# Fitting an antibody to a helix end on the XRCC1 BRCT domain

This site on the BRCT domain of the rat DNA repair protein XRCC1 poses a problem of mixed chemistry. Where a helix runs out into a loop, exposed leucines lie beside polar backbone groups, with a proline-bearing loop and arginines nearby. An antibody Fv has to cover the greasy surface without leaving the polar groups buried and unpaired.

Target: ELGKILQGVVVVLSGFQNPFRSELRDKALELGAKYRPDWTPDSTHLICAFANTPKYSQVLGLGGRIVRKEWVLDCYRMRRRLPSRRYLM

Starting Fv: VH: QVQLVQSGAEVKKPGASVKVSCKAFGYTFADHNIHWVRQAPGQGLEWVGWINPRDGVTNYAQKFQGRVTMTRDTSISTAYMELSRLRSDDTAVYYCARQGPSFGELAIWGQGTMVTVSS VL: DIQMTQSPSSVSASVGDRVTIACRASESISNYLNWYQQRPGKAPQLLIYAANRLHSGVPSRFSGSGSGTDFTLTINSLQPEDFATYYCQQVKSLLSTFGGGTKLEIK

The predicted pose of the binder on its target:
Amino acid sequence: ELGKILQGVVVVLSGFQNPFRSELRDKALELGAKYRPDWTPDSTHLICAFANTPKYSQVLGLGGRIVRKEWVLDCYRMRRRLPSRRYLM
Amino acid sequence: QVQLVQSGAEVKKPGASVKVSCKAFGYTFADHNIHWVRQAPGQGLEWVGWINPRDGVTNYAQKFQGRVTMTRDTSISTAYMELSRLRSDDTAVYYCARQGPSFGELAIWGQGTMVTVSS
Amino acid sequence: DIQMTQSPSSVSASVGDRVTIACRASESISNYLNWYQQRPGKAPQLLIYAANRLHSGVPSRFSGSGSGTDFTLTINSLQPEDFATYYCQQVKSLLSTFGGGTKLEIK
């Protein structure tokens, strides 16, 4: 079930430009994730284009998981939840 | 059950170094940052720094830059804090604490290691 | 560094009292603030994270409020086990800092 693959995941994005940024967010939502514009206490993953963005530094200090976009894209392509640890920055 | 167990008390002379260990149990060691916090007798908590066990990245309070080194050995799920060029005002209980998943919260603490620096 | 100032440094109170403890940041830290309780001879224990969220197992008589620079920990109907020292901690910066502590003593 596509809409349950990332159930319980709350994503924040950093370092992407539109239109790709919107496409990535929409794919995460389609997979059942929730989106936040900024990191919140219920956020679970930061999807980050490169290290050293302001959000990257913030989340690193807060202990959140920071992953590359391929985690979401591969989950979408393969229609299953892949372990995010393979995509950690 | 999740817990952090620290090495035993240390007595050192000024100018020496000390290395405190913090062994993790009951969770995936690499998934959570480890913080070090010290407390001098009768005083408040002082943040020393943290280490990310996955990649070894550290951040230290400016006061300890150049004197503290935090490391880890993932094969034995153990974090270390080494403090060099010890002074009498480094006498304190040193705690390790595990960072929570989202907001820097320190819910799991070691029992503390007393380090006494006698001049 | 972001400096955290707690007040008062100590307070005497009786069982059943309502106690408030203040924490002020030297710059806005939004809601990136955690509260800890430390009983004598023990490691600190997390009470509240993100300014107002109770940690699991913490009694509902504890509450946190505030955002930006000014934060408050409130204990309603003080119990004997609440006599301890309380610390705030900012986590906005990678270089975290604690407040100086507030010692809560029995009257």

Every structure and change in binding described here is a prediction, not a measurement. Antibody residues carry H: or L: for the heavy or light chain and are numbered sequentially along each, while unprefixed residues belong to the target. Each design mutates the template, meaning the best design so far.

At the start, CDR-H3 spans the Trp39–Pro41 loop and the helix end at Leu62. CDR-H2 covers Leu60 and Gly61, and the light chain meets Pro41, Ser57, Gln58 and Leu62.

## Design 1

With L:p.Tyr32His in CDR-L1, predicted affinity is lower. The tyrosine hydrogen-bonds to Gln58 and rests against Leu62. A shorter, more polar histidine may struggle to do both, but the variant cannot be placed reliably on the target.

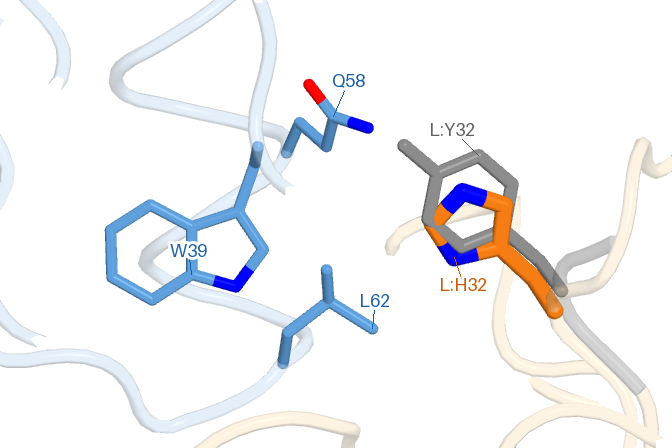
L:p.Tyr32His, with the old side chain gray, the new one orange, and target residues Trp39, Gln58 and Leu62 blue. Here and below, any dashes link polar atoms that lie close in one sampled model; only those that persist from model to model count as bonds in the text.

## Design 2

Combining H:p.Pro101Thr and H:p.Phe103Pro in CDR-H3 with L:p.Arg53Trp in CDR-L2 is predicted to impair binding. In the template, H:Pro101 only grazes the target, L:Arg53 lies against Pro41, and H:Phe103 covers Trp39, Thr40 and Pro41 while making a main-chain hydrogen bond with Leu62. Proline has neither an aromatic ring nor an amide hydrogen, making H:Pro103 a plausible culprit, though no mutation is isolated and the new pose is uncertain.

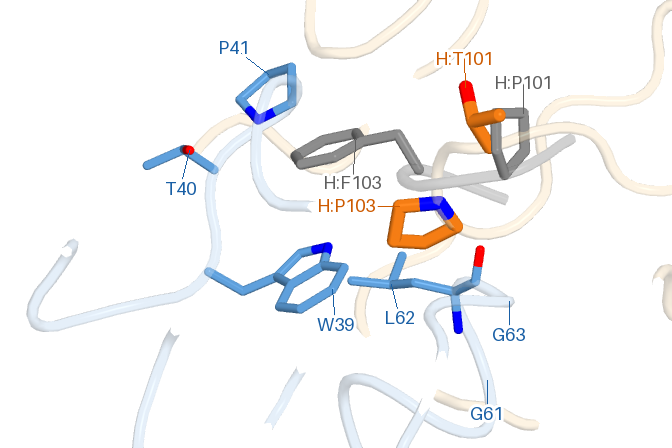
H:p.Phe103Pro and H:p.Pro101Thr, laid onto the template's pose near Trp39, Pro41 and Leu62.

## Design 3

H:p.Ala30Thr, H:p.Pro101Ile and L:p.Asn31Met together are computed to be strongly favorable. H:Ile101 now leans on Arg65, and L:Met31 in CDR-L1 reaches Pro41, where asparagine has no lasting contact. In CDR-H1, H:Thr30 stays off the target, while the H:Asp31 backbone gains a hydrogen bond to Arg65. H:Gln99 and H:Phe103 lose their bonds to Leu62, though the phenylalanine now packs there.

Added nonpolar contact probably explains the gain, but the credit cannot be divided. This becomes the template.

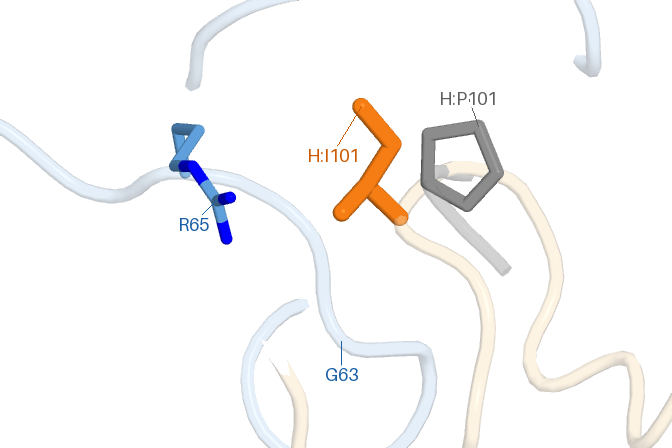
H:p.Pro101Ile beside Gly63 and Arg65.

## Design 4

The design carrying H:p.Gly100Gln and L:p.Tyr32Phe is much less likely to bind, by the model. Phenylalanine keeps the packing on Gln58 and Leu62 but lacks the hydroxyl that bonds to Gln58. H:Gln100, like the glycine, only skims Leu62 and Gly63, and H:Asp31 loses its bond to Arg65. The cost could lie in the missing hydroxyl, in strain within CDR-H3, or both.

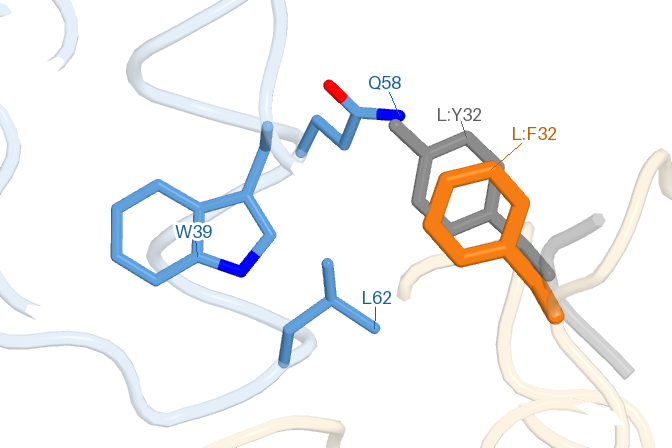
L:p.Tyr32Phe with Trp39, Gln58 and Leu62.

## Design 5

H:p.Ser102Ile in CDR-H3 lowers predicted affinity. The main-chain bond to Trp39 survives, but serine's hydrogen bond to the Pro41 backbone gives way to nonpolar contact with that proline. A bulky, branched side chain seems to suit this close approach poorly.

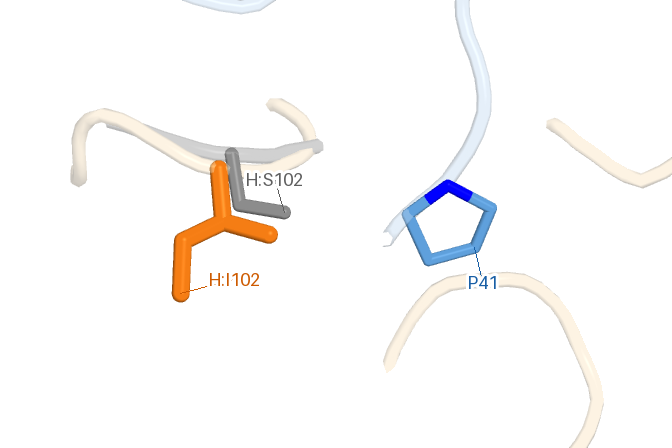
H:p.Ser102Ile next to Pro41.

## Design 6

In CDR-L3, L:p.Leu94Gln is computed to be unfavorable. The template's leucine touches Leu60, whereas glutamine settles against Ser57 and bonds to its backbone. The new bond apparently does not repay the loss of a hydrophobic pairing and the cost of desolvating an amide.

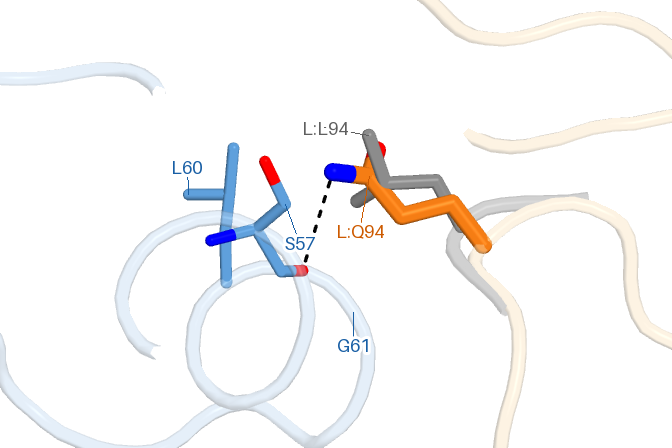
L:p.Leu94Gln with Ser57, Leu60 and Gly61.

## Design 7

Predicted affinity is far lower with H:p.Arg54Glu and L:p.Met31Asn. The template uses H:Arg54 in CDR-H2 to contact Leu88, and L:Met31 to contact Pro41. Both replacements are shorter and offer less nonpolar surface, which may matter, but there is no dependable model of the new complex.

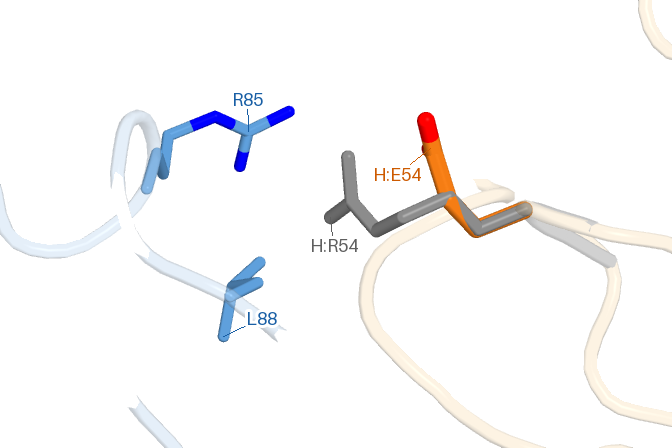
H:p.Arg54Glu, superimposed on the template's pose near Arg85 and Leu88.

## Design 8

On its own, H:p.Trp50Tyr in CDR-H2 is predicted to impair binding severely. Tryptophan lies against Leu60, while tyrosine finds no stable contact, and L:Leu94 also comes away from Leu60. The broad indole appears to support a hydrophobic cluster that a single ring cannot maintain.

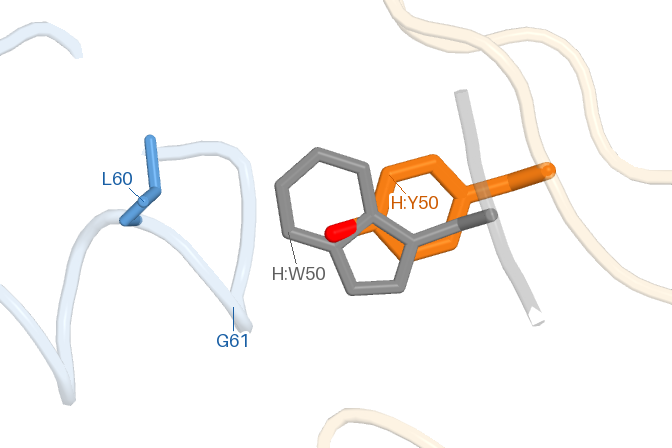
H:p.Trp50Tyr beside Leu60 and Gly61.

## Design 9

H:p.Gln99Ile with L:p.Met31Asn makes the Fv less likely to bind, by the model. In CDR-H3, isoleucine trades a hydrogen bond to the Gly61 backbone for packing on Leu62, while L:Asn31 scarcely reaches Pro41. The bonds from H:Asp31 to Arg65 and from H:Ser102 to Pro41 also go. Reduced cover of Pro41 may contribute, but the two mutations cannot be separated.

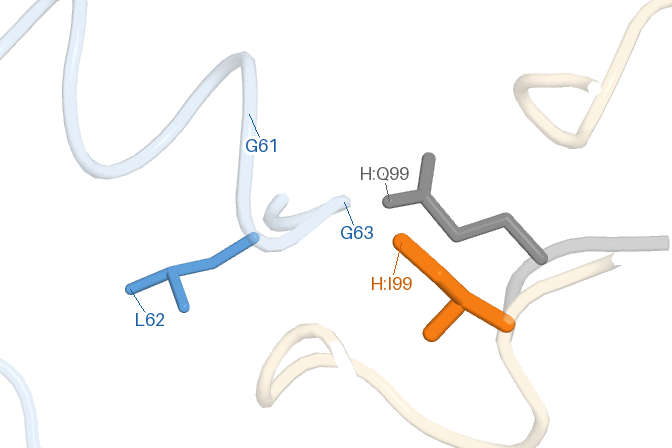
H:p.Gln99Ile with Gly61, Leu62 and Gly63.

## Design 10

H:p.Thr30Arg in CDR-H1 gives lower predicted affinity. Neither residue holds a contact with the target. Farther off, H:Gln99 gains a bond to Leu62 and H:Phe103 loses its packing there, but these shifts do not clearly explain the result.

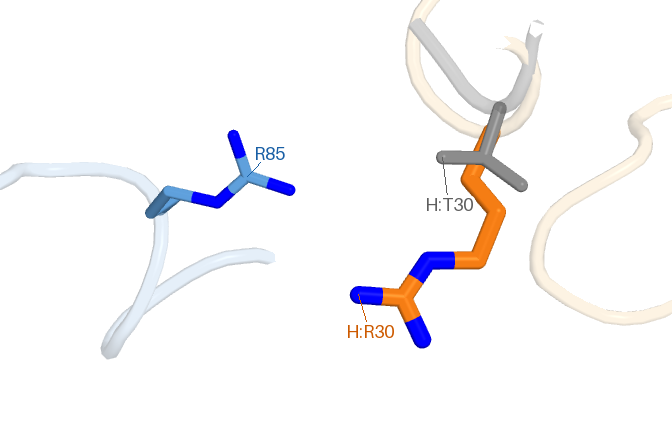
H:p.Thr30Arg and the target's Arg85.

## Design 11

The set H:p.Asp31Glu, H:p.Ile101Gly and L:p.Met31Asn is computed to be highly unfavorable. H:Asp31 has a salt bridge with Arg85 and a backbone bond to Arg65, and glutamate replaces both with a salt bridge to Arg65. Glycine removes the packing on Arg65, and asparagine largely withdraws from Pro41. Both flanks of the interface probably loosen at once.

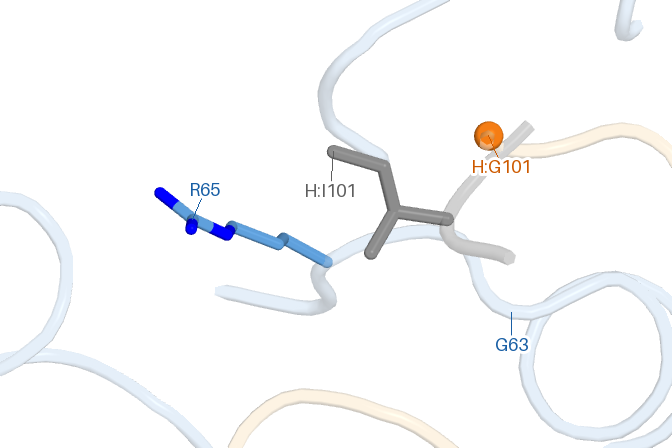
H:p.Ile101Gly near Gly63 and Arg65.

## Design 12

Together, H:p.Gly100Ser, L:p.Tyr32Asn and L:p.Lys92Tyr sharply lower predicted affinity. No trustworthy pose emerges, so only the old contacts can guide us. H:Gly100 hardly meets the target and L:Lys92 has no persistent partner, which puts suspicion on losing the ring over Gln58 and Leu62. Replacing the glycine could also disturb CDR-H3.

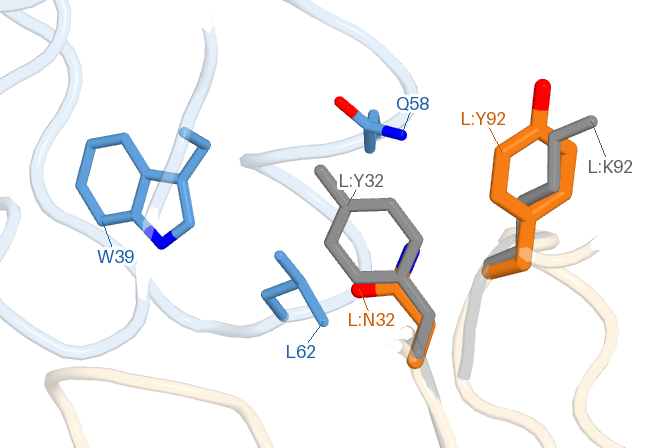
L:p.Tyr32Asn and L:p.Lys92Tyr, laid onto the template's pose with Trp39, Gln58 and Leu62.

## Design 13

H:p.Asp55Leu in CDR-H2 is predicted to improve binding. Aspartate has no stable partner on the target, whereas leucine reaches Leu60, plausibly extending the hydrophobic cover of the helix. H:Trp50 adds contact with Gly61, and H:Asn33 and H:Gln99 bond to the backbones of Leu60 and Leu62, respectively. The gain comes despite H:Asp31 losing its links to both arginines and H:Phe103 its packing on Leu62. The leucine is carried forward in the new template.

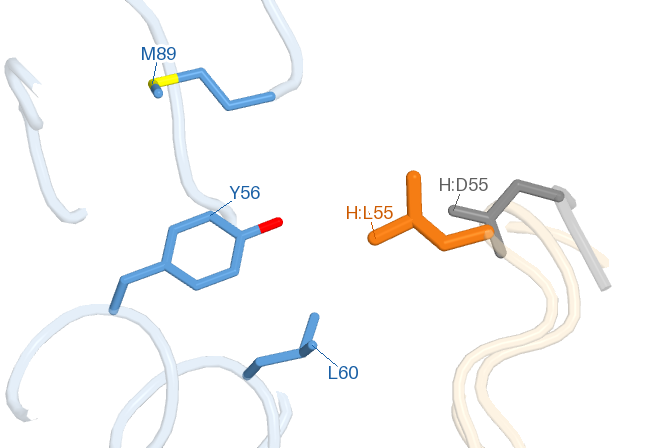
H:p.Asp55Leu with Tyr56, Leu60 and Met89.

## Design 14

With H:p.Gln99Val and H:p.Ser102Gly, predicted affinity is higher. Valine gives up glutamine's bonds to the Gly61 and Leu62 backbones and only brushes the target, while glycine keeps the main-chain bond to Trp39. Elsewhere, H:Asn33 meets Gly63, H:Asn52 meets Leu60 and L:Tyr32 bonds to the Trp39 backbone, although L:Met31 leaves Pro41.

Smaller CDR-H3 side chains may let neighboring loops settle closer, but neither mutation is tested alone. Both enter the template.

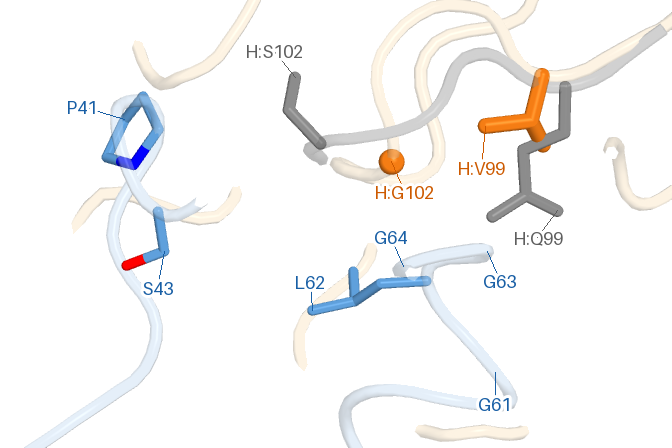
H:p.Ser102Gly and H:p.Gln99Val near Pro41, Gly61, Leu62 and Gly63.

## Design 15

By the model, H:p.Asn33Gln in CDR-H1 plus L:p.Val91Tyr in CDR-L3 leaves the Fv much less likely to bind. Both positions keep their partners: H:Gln33 bonds to the Leu60 backbone and touches Gly63, and L:Tyr91 lies on Leu62. However, H:Leu55 shifts from Leu60 to Met89, and H:Val57 also loses Leu60. The extra bulk may push CDR-H2 off that leucine.

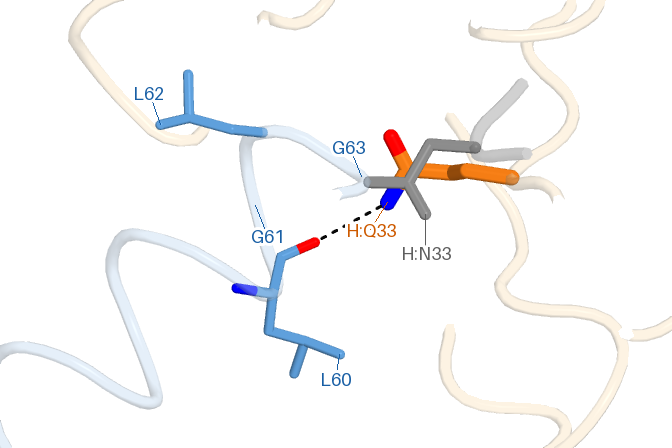
H:p.Asn33Gln alongside Leu60, Gly61, Leu62 and Gly63.

## Design 16

H:p.Thr28Arg, H:p.Leu55Thr and H:p.Gly104Leu are jointly predicted to impair binding greatly. In the template, H:Thr28 just reaches Arg85, H:Leu55 covers Leu60, and H:Gly104 makes a main-chain bond with Leu62. Threonine may be too short to cover Leu60, and leucine too large for the glycine's place in CDR-H3, but the variant's placement is too uncertain to tell.

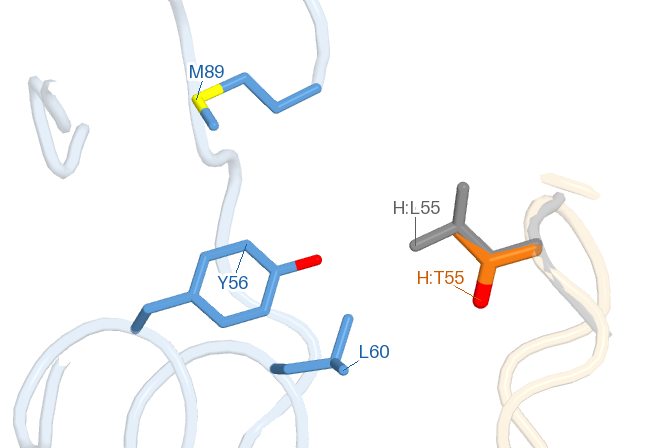
H:p.Leu55Thr with Tyr56, Leu60 and Met89.

## Design 17

H:p.Phe103Trp, H:p.Gly104Ala and L:p.Tyr32Phe leave predicted affinity essentially unchanged. Tryptophan covers the same Trp39–Pro41 stretch, alanine adds contact with Leu62, and both keep their main-chain bonds to that leucine. L:Phe32 stays on Leu62 but loses the hydrogen bonds to Trp39 and Gln58. Added nonpolar surface may offset those losses. The template stays as it is.

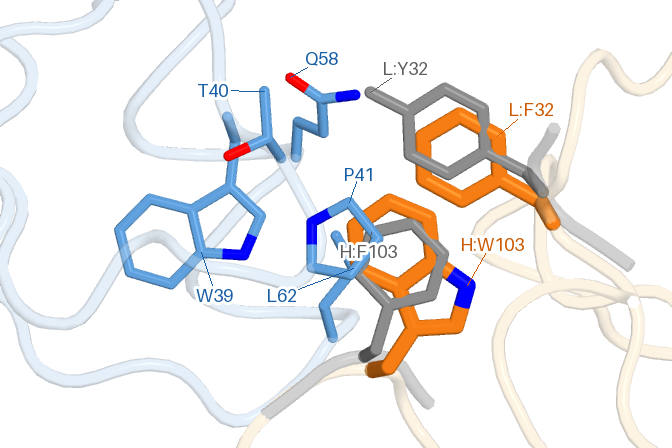
H:p.Phe103Trp and L:p.Tyr32Phe with Trp39, Thr40, Pro41, Gln58 and Leu62.

## Design 18

Pairing H:p.Asp31Phe with H:p.Asn52Ile is computed to be unfavorable. In this template H:Asp31 forms salt bridges with Arg65 and Arg85, which phenylalanine exchanges for packing on Arg85 and Leu88. H:Ile52 still touches Leu60, but H:Trp50 and H:Val57 no longer do. Lost charge pairing or crowding in CDR-H2 could each be responsible.

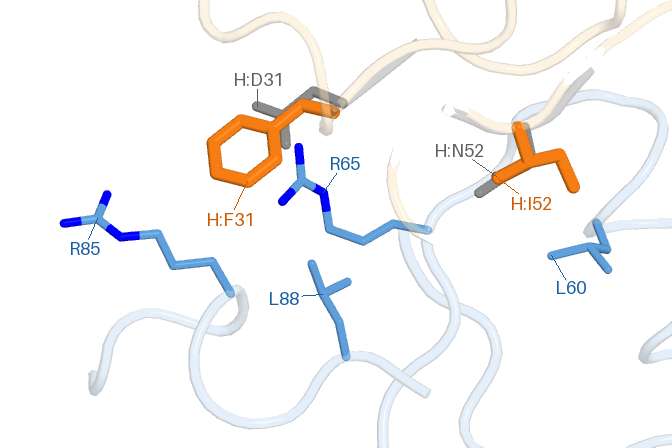
H:p.Asp31Phe and H:p.Asn52Ile with Leu60, Arg65, Arg85 and Leu88.

## The best design and what the predictions favor

Design 14 ranks highest, with a confidently modelled interface and far higher predicted affinity than the start. It carries H:p.Ala30Thr, H:p.Asp55Leu, H:p.Gln99Val, H:p.Pro101Ile, H:p.Ser102Gly and L:p.Asn31Met.

Final Fv: VH: QVQLVQSGAEVKKPGASVKVSCKAFGYTFTDHNIHWVRQAPGQGLEWVGWINPRLGVTNYAQKFQGRVTMTRDTSISTAYMELSRLRSDDTAVYYCARVGIGFGELAIWGQGTMVTVSS VL: DIQMTQSPSSVSASVGDRVTIACRASESISMYLNWYQQRPGKAPQLLIYAANRLHSGVPSRFSGSGSGTDFTLTINSLQPEDFATYYCQQVKSLLSTFGGGTKLEIK

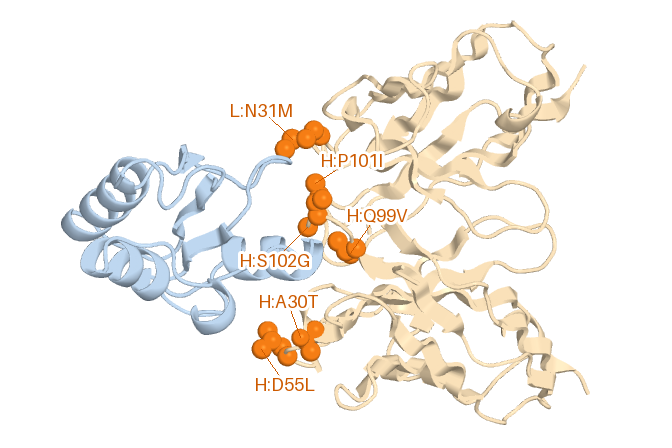
The final complex, with the target pale blue, the antibody pale orange and side chains that differ from the start as orange spheres.

The predictions favor enclosing the helix leucines. Around Leu60, single mutations support a broad indole at H:50 and leucines at H:55 and L:94, although the last rests on Ser57 in the final complex. H:Asn52 and H:Val57 complete the cover. Leu62 is met by L:Val91 and an aromatic ring at L:32, where tyrosine also bonds to Trp39 and Gln58.

The exposed target backbone is paired by H:Asn33 and the CDR-H3 main chain. That loop fares best with compact residues at H:99, H:100, H:102 and H:104, and an aromatic at H:103 over Trp39–Pro41. At the edges, the favored design has aspartate at H:31 facing Arg65 and Arg85, arginine at H:54 against Leu88, and nonpolar side chains at H:101 and L:31. Most of these loop and edge preferences rest on combined mutations and are less certain.

The predictions argue against shrinking the side chains around Leu60 or making them polar, putting smaller polar residues at L:32, and adding much bulk where the antibody runs close to the target's backbone.